A tyrosine on the face of a helix is the most distinctive residue of the site considered here. It belongs to an AlpA family phage regulatory protein from Pseudohongiella sp., possibly represented by just one domain, and the binder is an 82-residue miniprotein. The structures and outcomes described are all computational predictions, with no measurement behind them.

Target sequence: MNQSTPIHLLRMPDVTKRMGVSKATIYNMINEGTFPPPVKLGERTSVFPEHEVAKLQTAIIAGASNEEVKQIVISIQETRKFGH

Starting binder sequence: MSIPKLLIKKLKKFFKEEGVEVLNIAAFIANGDYNIMVAGPDDDSNLIIKPDGSSELDSNLPEDIKEKFKKRALEIIEEWLQ

Structure prediction before any mutation:
């Protein structure tokens, strides 16, 4: 039995609402390596996998340090690259 | 300095010189492609430059600005690769 929820892809307005921060802050976090960059869904749409956003939310709520968040983002990007 | 950081720095300067208001720029590499996200006050622009130099730009900027943007971004990447 598959235990995962269906994959849900978020757009930037959903991400800002979920994270409680501005779009500009999400851009800063992407540049600093504390938020995973979006993925392309076709030519015109950039999306954020909901489970990745949820993973970061959970870690931040649990008091993860900035360095711990960066390591989580690295792990997320490695999973994207080789684990489909 | 990494190419995403160089793109952010030089493209912020480019938009300032063109008189285009920009709230923030993000840049990253995905699947070998250079990705540049530009947050404007009203809408955003997204530029992808592929390794072969071709580009895809989703933007509501004026046509002349879009062409200059693509050209400037490619120039930065090509200079960095040298």

In the starting model, the tyrosine, Y27, is met by binder residues N24, A26, M37 and A39. The binder's first strand also runs past target N31, which hydrogen-bonds to the backbone of I25 and A27. Binder F28 rests on the target prolines P37 and P38, and binder D44 forms a salt bridge with target K23. Each design below is made from, and compared with, the working design, meaning the best obtained so far. Substitutions always refer to the binder.

## Design 1: A27L and F28K

With A27L and F28K in the first strand, computed binding goes down sharply. No reliable pose emerges, so the fate of the old contacts is unknown. Leucine adds bulk where the backbone meets target N31, and lysine puts a charge in place of a ring that lay on nonpolar prolines. Either could be responsible.

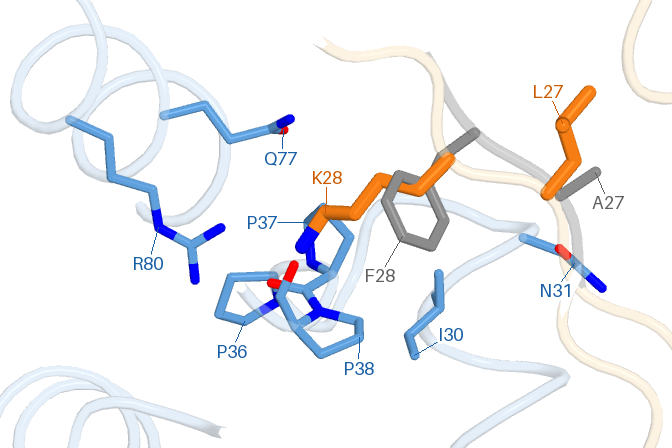
F28K and A27L, laid onto the earlier pose near target N31, P37 and P38, with old side chains gray, new ones orange and target residues blue. In every panel, a dashed line is a polar contact in that particular model; the discussion ignores those that don't recur across predictions.

## Design 2: I8R, N24G and I48F

The combination of I8R, N24G and I48F underperforms in silico. Arginine in the first helix still lies against target N31, and phenylalanine in the third strand against target K40. Glycine, however, gives up the asparagine's hydrogen bonds to target A24 and N28 and only grazes Y27. That loss is a plausible cause, though it is not tested alone.

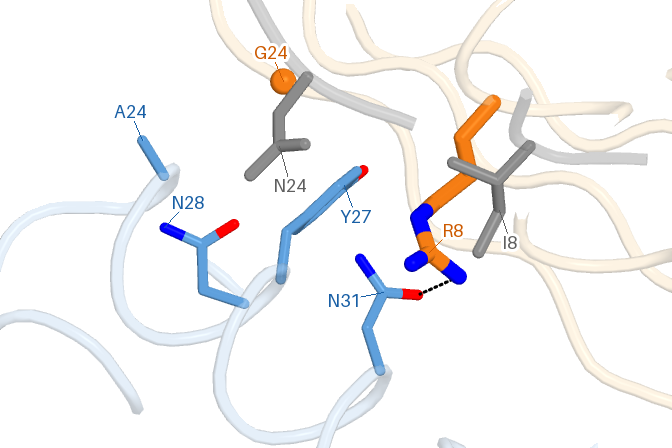
N24G and I8R with target A24, Y27, N28 and N31.

## Design 3: F28W

F28W is computed to be favorable and enters the working design. Tryptophan keeps the contact with target P37 and P38 and extends to I30, suggesting that a broader ring covers this nonpolar patch more fully. Elsewhere, the backbone of binder A39 gains a hydrogen bond to target Y27, and binder D58 a salt bridge with target R44.

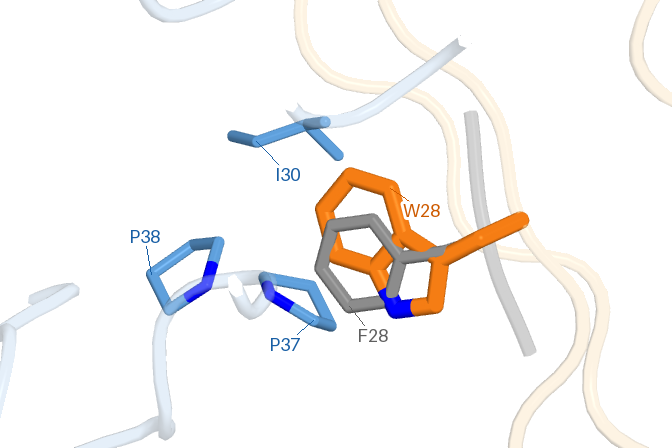
F28W beside target I30, P37 and P38.

## Design 4: I25Y

After I25Y, the protein is expected to be a weaker binder. The backbone hydrogen bond to target N31 survives, but binder I8 loses its contact with that residue, and a new salt bridge between binder E56 and target K40 does not compensate. Isoleucine, a branched residue well suited to strands, may support the local structure better.

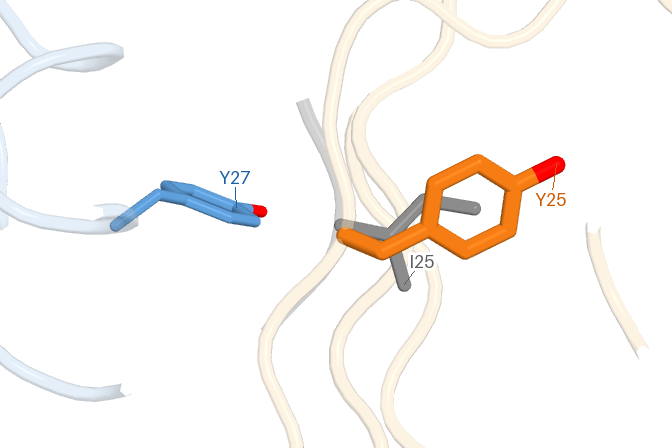
I25Y with target Y27.

## Design 5: A27Q

A27Q alone sends computed binding steeply down. The alanine's backbone bonded to target N31, whereas the glutamine variant cannot be placed with confidence. Since leucine here also accompanied a large drop, the likely inference is that this position has little room for a longer side chain, polar or not.

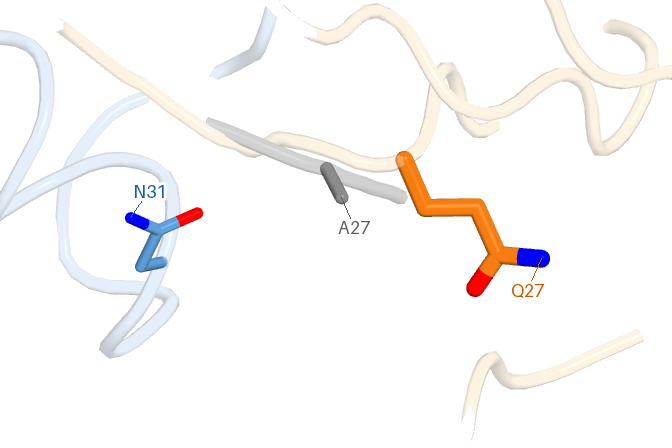
A27Q, laid onto the earlier pose, next to target N31.

## Design 6: A26N, W28Y and N31Y

Together, A26N, W28Y and N31Y are computed to be strongly unfavorable. The binder adopts a different pose. Its N26 still touches target Y27, while its Y28 meets Y27, I30 and P38 but leaves P37. That proline is now taken by binder Y31, a loop position that previously only brushed target K81. With the whole interface rearranged, no single substitution can be blamed.

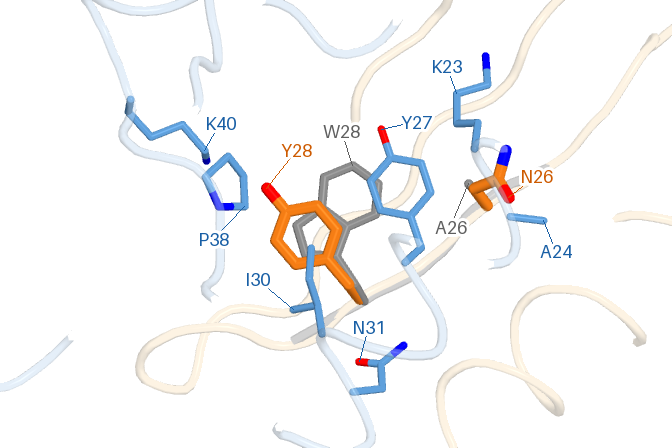
W28Y and A26N, with the old binder laid onto the new pose, near target Y27, I30, N31 and P38.

## Design 7: M37L

Computed binding goes down with M37L, in the second strand. Methionine touches both Y27 and P38 of the target, but leucine retains only Y27. Both side chains are hydrophobic, so shape probably matters: the longer, flexible methionine may fit a space that a branched residue fills less well.

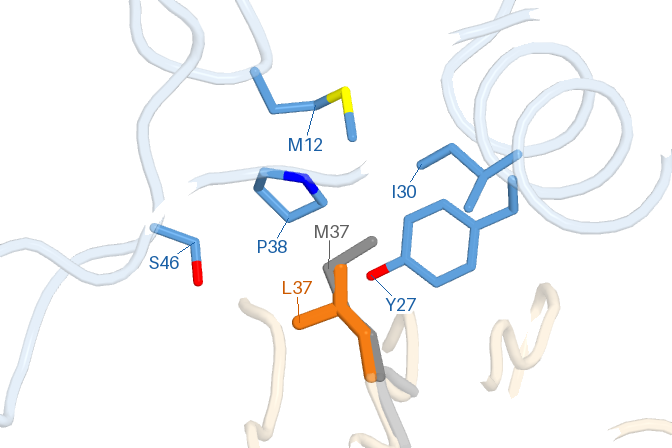
M37L among target M12, Y27, I30, P38 and S46.

## Design 8: M37Q and D43E

A design carrying M37Q and D43E underperforms badly in silico. It yields no dependable pose. Glutamine has roughly the reach of methionine but brings a polar amide to the nonpolar surfaces of target Y27 and P38. This seems the likelier difficulty, as the loop residue D43 had only a marginal contact with target K23, but the effects are not separated.

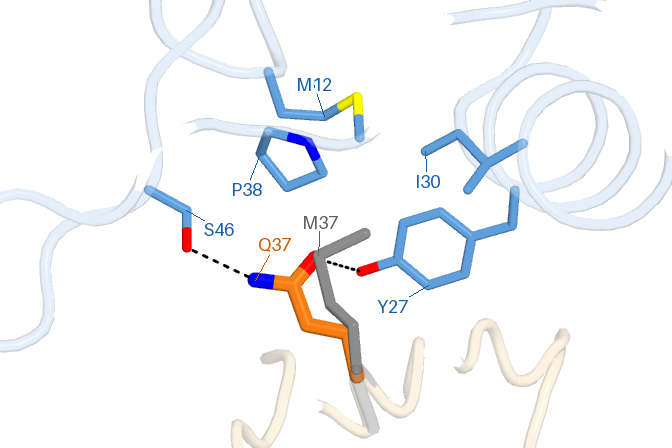
M37Q with target M12, Y27, I30, P38 and S46.

## Design 9: A26I, W28F and D43E

A26I, W28F and D43E give what is expected to be a much weaker binder. The model again finds no trustworthy placement. Phenylalanine reverses the earlier gain at position 28, yet it was compatible with a defined pose at the start. Suspicion therefore falls on the other substitutions, particularly isoleucine, which may crowd target Y27 where alanine fitted.

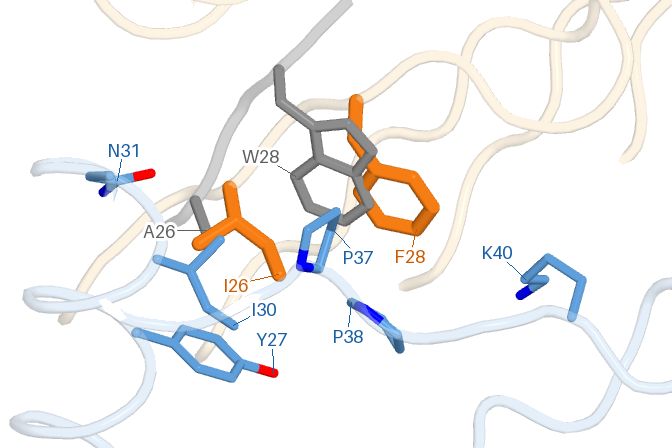
A26I and W28F near target Y27, I30, P37 and P38.

## Design 10: I25L

I25L is computed to be unfavorable. Leucine preserves the backbone hydrogen bond to target N31, and the contacts offer no explanation. As with tyrosine, losing the branch next to the backbone may make the residue less suited to its strand.

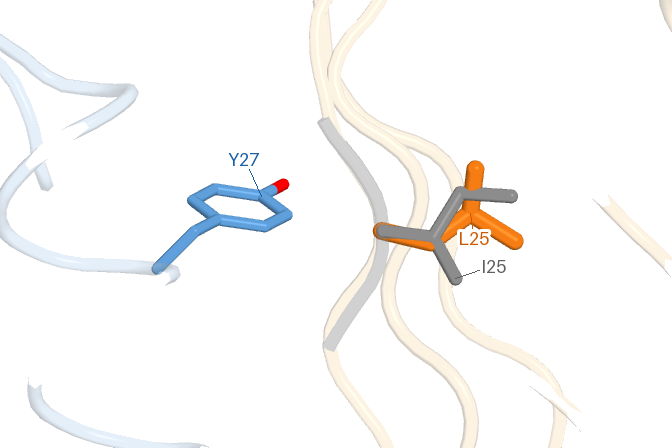
I25L with target Y27.

## Design 11: I25L, V38L and G40Q

When I25L is joined by V38L and G40Q, computed binding is essentially unchanged. Positions 25 and 40 keep their backbone bonds to target N31 and K23. In the second strand, L38 forms a backbone bond to target Y27, which valine scarcely reached. Binder D43 gains a backbone bond to target K23, and binder E56 a salt bridge with K40. The added pair appears to offset I25L, but none of these substitutions is carried forward.

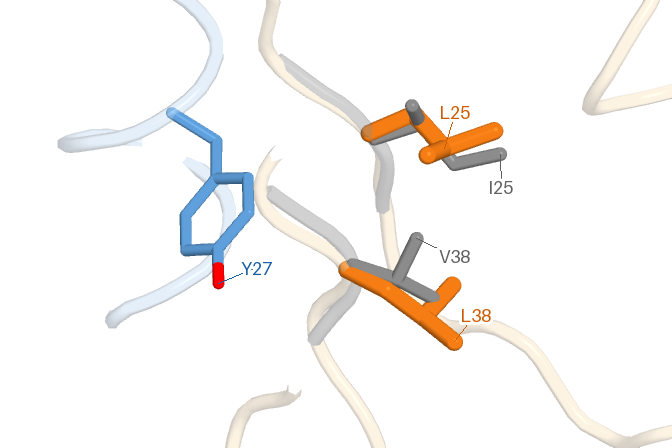
I25L and V38L with target Y27.

## Design 12: N46W and K50G

With N46W and K50G in the third strand, the design outperforms its parent in silico and becomes the working design. Asparagine offered a hydrogen bond to target S46, whereas tryptophan spreads over P38, V39, K40 and S46. Position 50 has no stable target contact before or after, so the ring is the probable, though unisolated, source of the gain.

The nearby aspartates also engage further: binder D43 forms a salt bridge with target R44, D44 a backbone bond to it, and D58 settles against target K40. Meanwhile, binder W28 loses target I30, and binder A39 its bond to Y27.

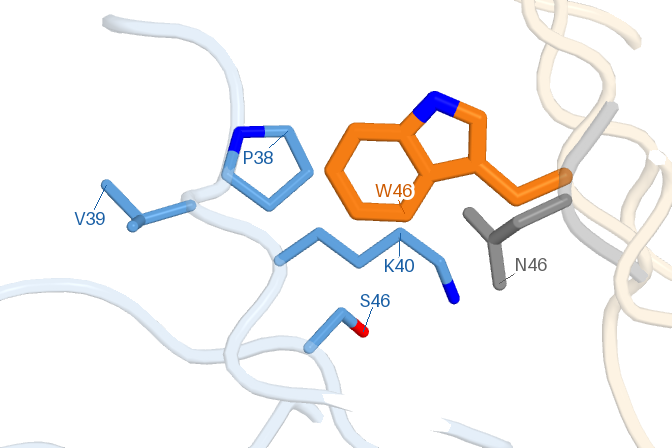
N46W against target P38, V39, K40 and S46.

## Design 13: A27P, D44N and D58E

Computed binding falls a long way with A27P, D44N and D58E. No convincing pose remains, and each substitution has a chemical liability. Proline lacks the backbone amide hydrogen and distorts strands, threatening the bond to target N31. Asparagine removes the charge that paired with target K23. Glutamate lengthens a fourth-strand side chain that was closely fitted to target K40, E43 and R44.

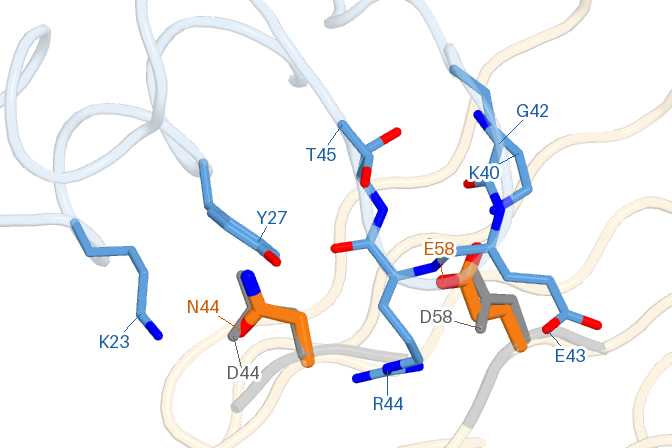
D58E and D44N, laid onto the earlier pose, near target K23, K40, E43 and R44.

## Design 14: I8Q, I25A and D43E

The variant with I8Q, I25A and D43E is expected to be a weaker binder. Each new residue keeps its predecessor's contact: Q8 and the backbone of A25 with target N31, and E43 with target R44. Binder A26 gains target I30, while D44 packs less closely against K23. These small shifts explain little, although the result fits a preference for isoleucine at position 25.

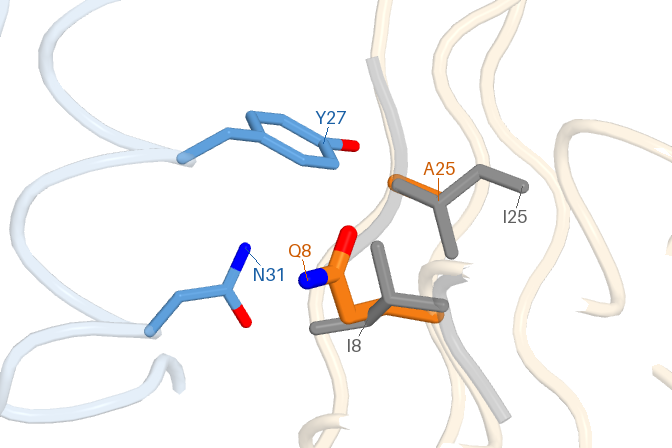
I25A and I8Q with target Y27 and N31.

## Design 15: N24V, P41D and W80Y

Computed binding goes up with N24V, P41D and W80Y, and all are carried forward. Valine gives up the hydrogen bonds to target A24 and N28 but still packs against A24 and Y27, as glycine could not. Binder L23 now reaches target A24, and the backbone of G40 bonds to K23. The loop residue D41 comes just within reach of target K23, a complementary charge, while Y80 in the second helix makes no lasting target contact.

The gain comes despite binder M37 leaving target P38, and D44 losing its packing on K23 and its hydrogen bond to Y27. A compact, strand-favoring valine may account for it, but the credit cannot be divided.

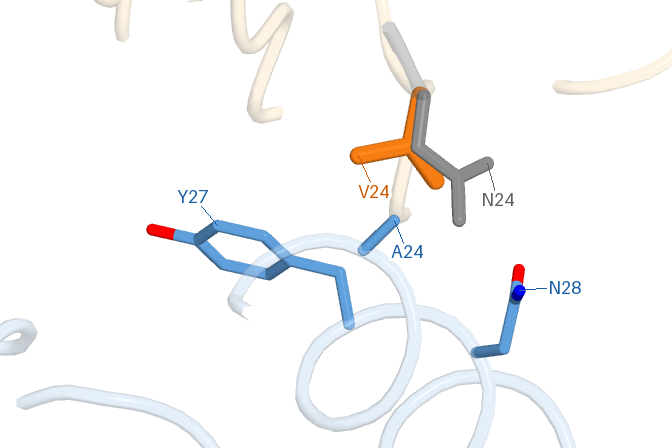
N24V beside target A24, Y27 and N28.

## Design 16: A26L, D44S and I48K

A26L, D44S and I48K together underperform by a wide margin in silico. Leucine reaches target I30 and P38 as well as Y27, but binder L23 and V24 lose target A24, and binder A27 loses its bond to N31, as though the added bulk displaces the strand. Serine bonds to the backbone of target R44 but forfeits the salt bridge with K23. Lysine makes no persistent contact where isoleucine grazed target K40. New packing of binder W46 on R44 does not make up for these losses.

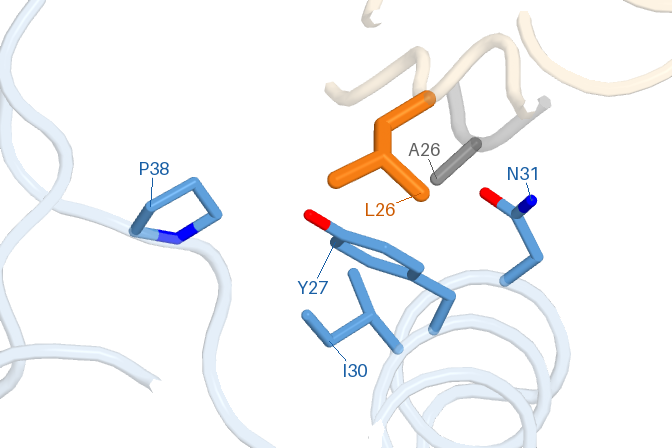
A26L with target Y27, I30, N31 and P38.

## Design 17: V24Y

V24Y is computed to be unfavorable. Tyrosine touches target Y27 and N28 and restores a hydrogen bond to N28, but it abandons A24, as does binder L23. Binder G40 also loses its bond to target K23. Although W28 regains target I30 and D44 its bond to Y27, a snug fit at target A24 seems to be worth more.

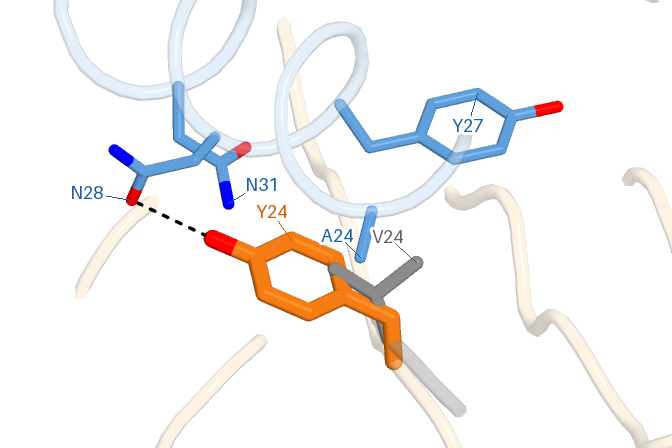
V24Y among target A24, Y27, N28 and N31.

## What the predictions favor

The best design overall is design 15, which carries N24V, F28W, P41D, N46W, K50G and W80Y. It is expected to be a much stronger binder than the starting protein, and its interface is predicted with confidence.

Final binder sequence: MSIPKLLIKKLKKFFKEEGVEVLVIAAWIANGDYNIMVAGDDDDSWLIIGPDGSSELDSNLPEDIKEKFKKRALEIIEEYLQ

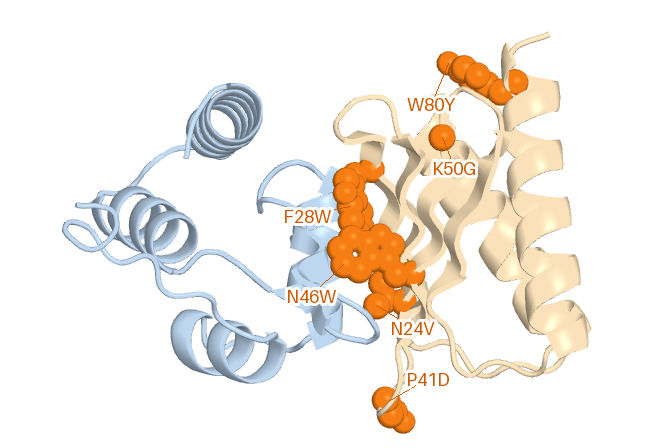
The final complex, with the target pale blue, the binder pale orange and side chains that differ from the start shown as orange spheres.

The predictions favor a binder that surrounds target Y27 with small or flexible nonpolar side chains: valine at 24, alanine at 26 and 39, and methionine at 37. The first strand should stay close enough for backbone bonds to target N31, with isoleucine at 25 and alanine at 27. Large aromatic rings suit the neighboring surface, with tryptophan at 28 on the target prolines and tryptophan at 46 across P38, V39, K40 and S46. Aspartates at 43, 44 and 58 complement the target's basic K23, K40 and R44.

The models disfavor longer side chains or proline at 27, tyrosine at 24, and leucine or tyrosine at 25. Leucine at 37 also lowers computed binding. Enlarging position 26, making 37 polar and removing the charge at 44 look risky too, although each is seen only alongside other substitutions.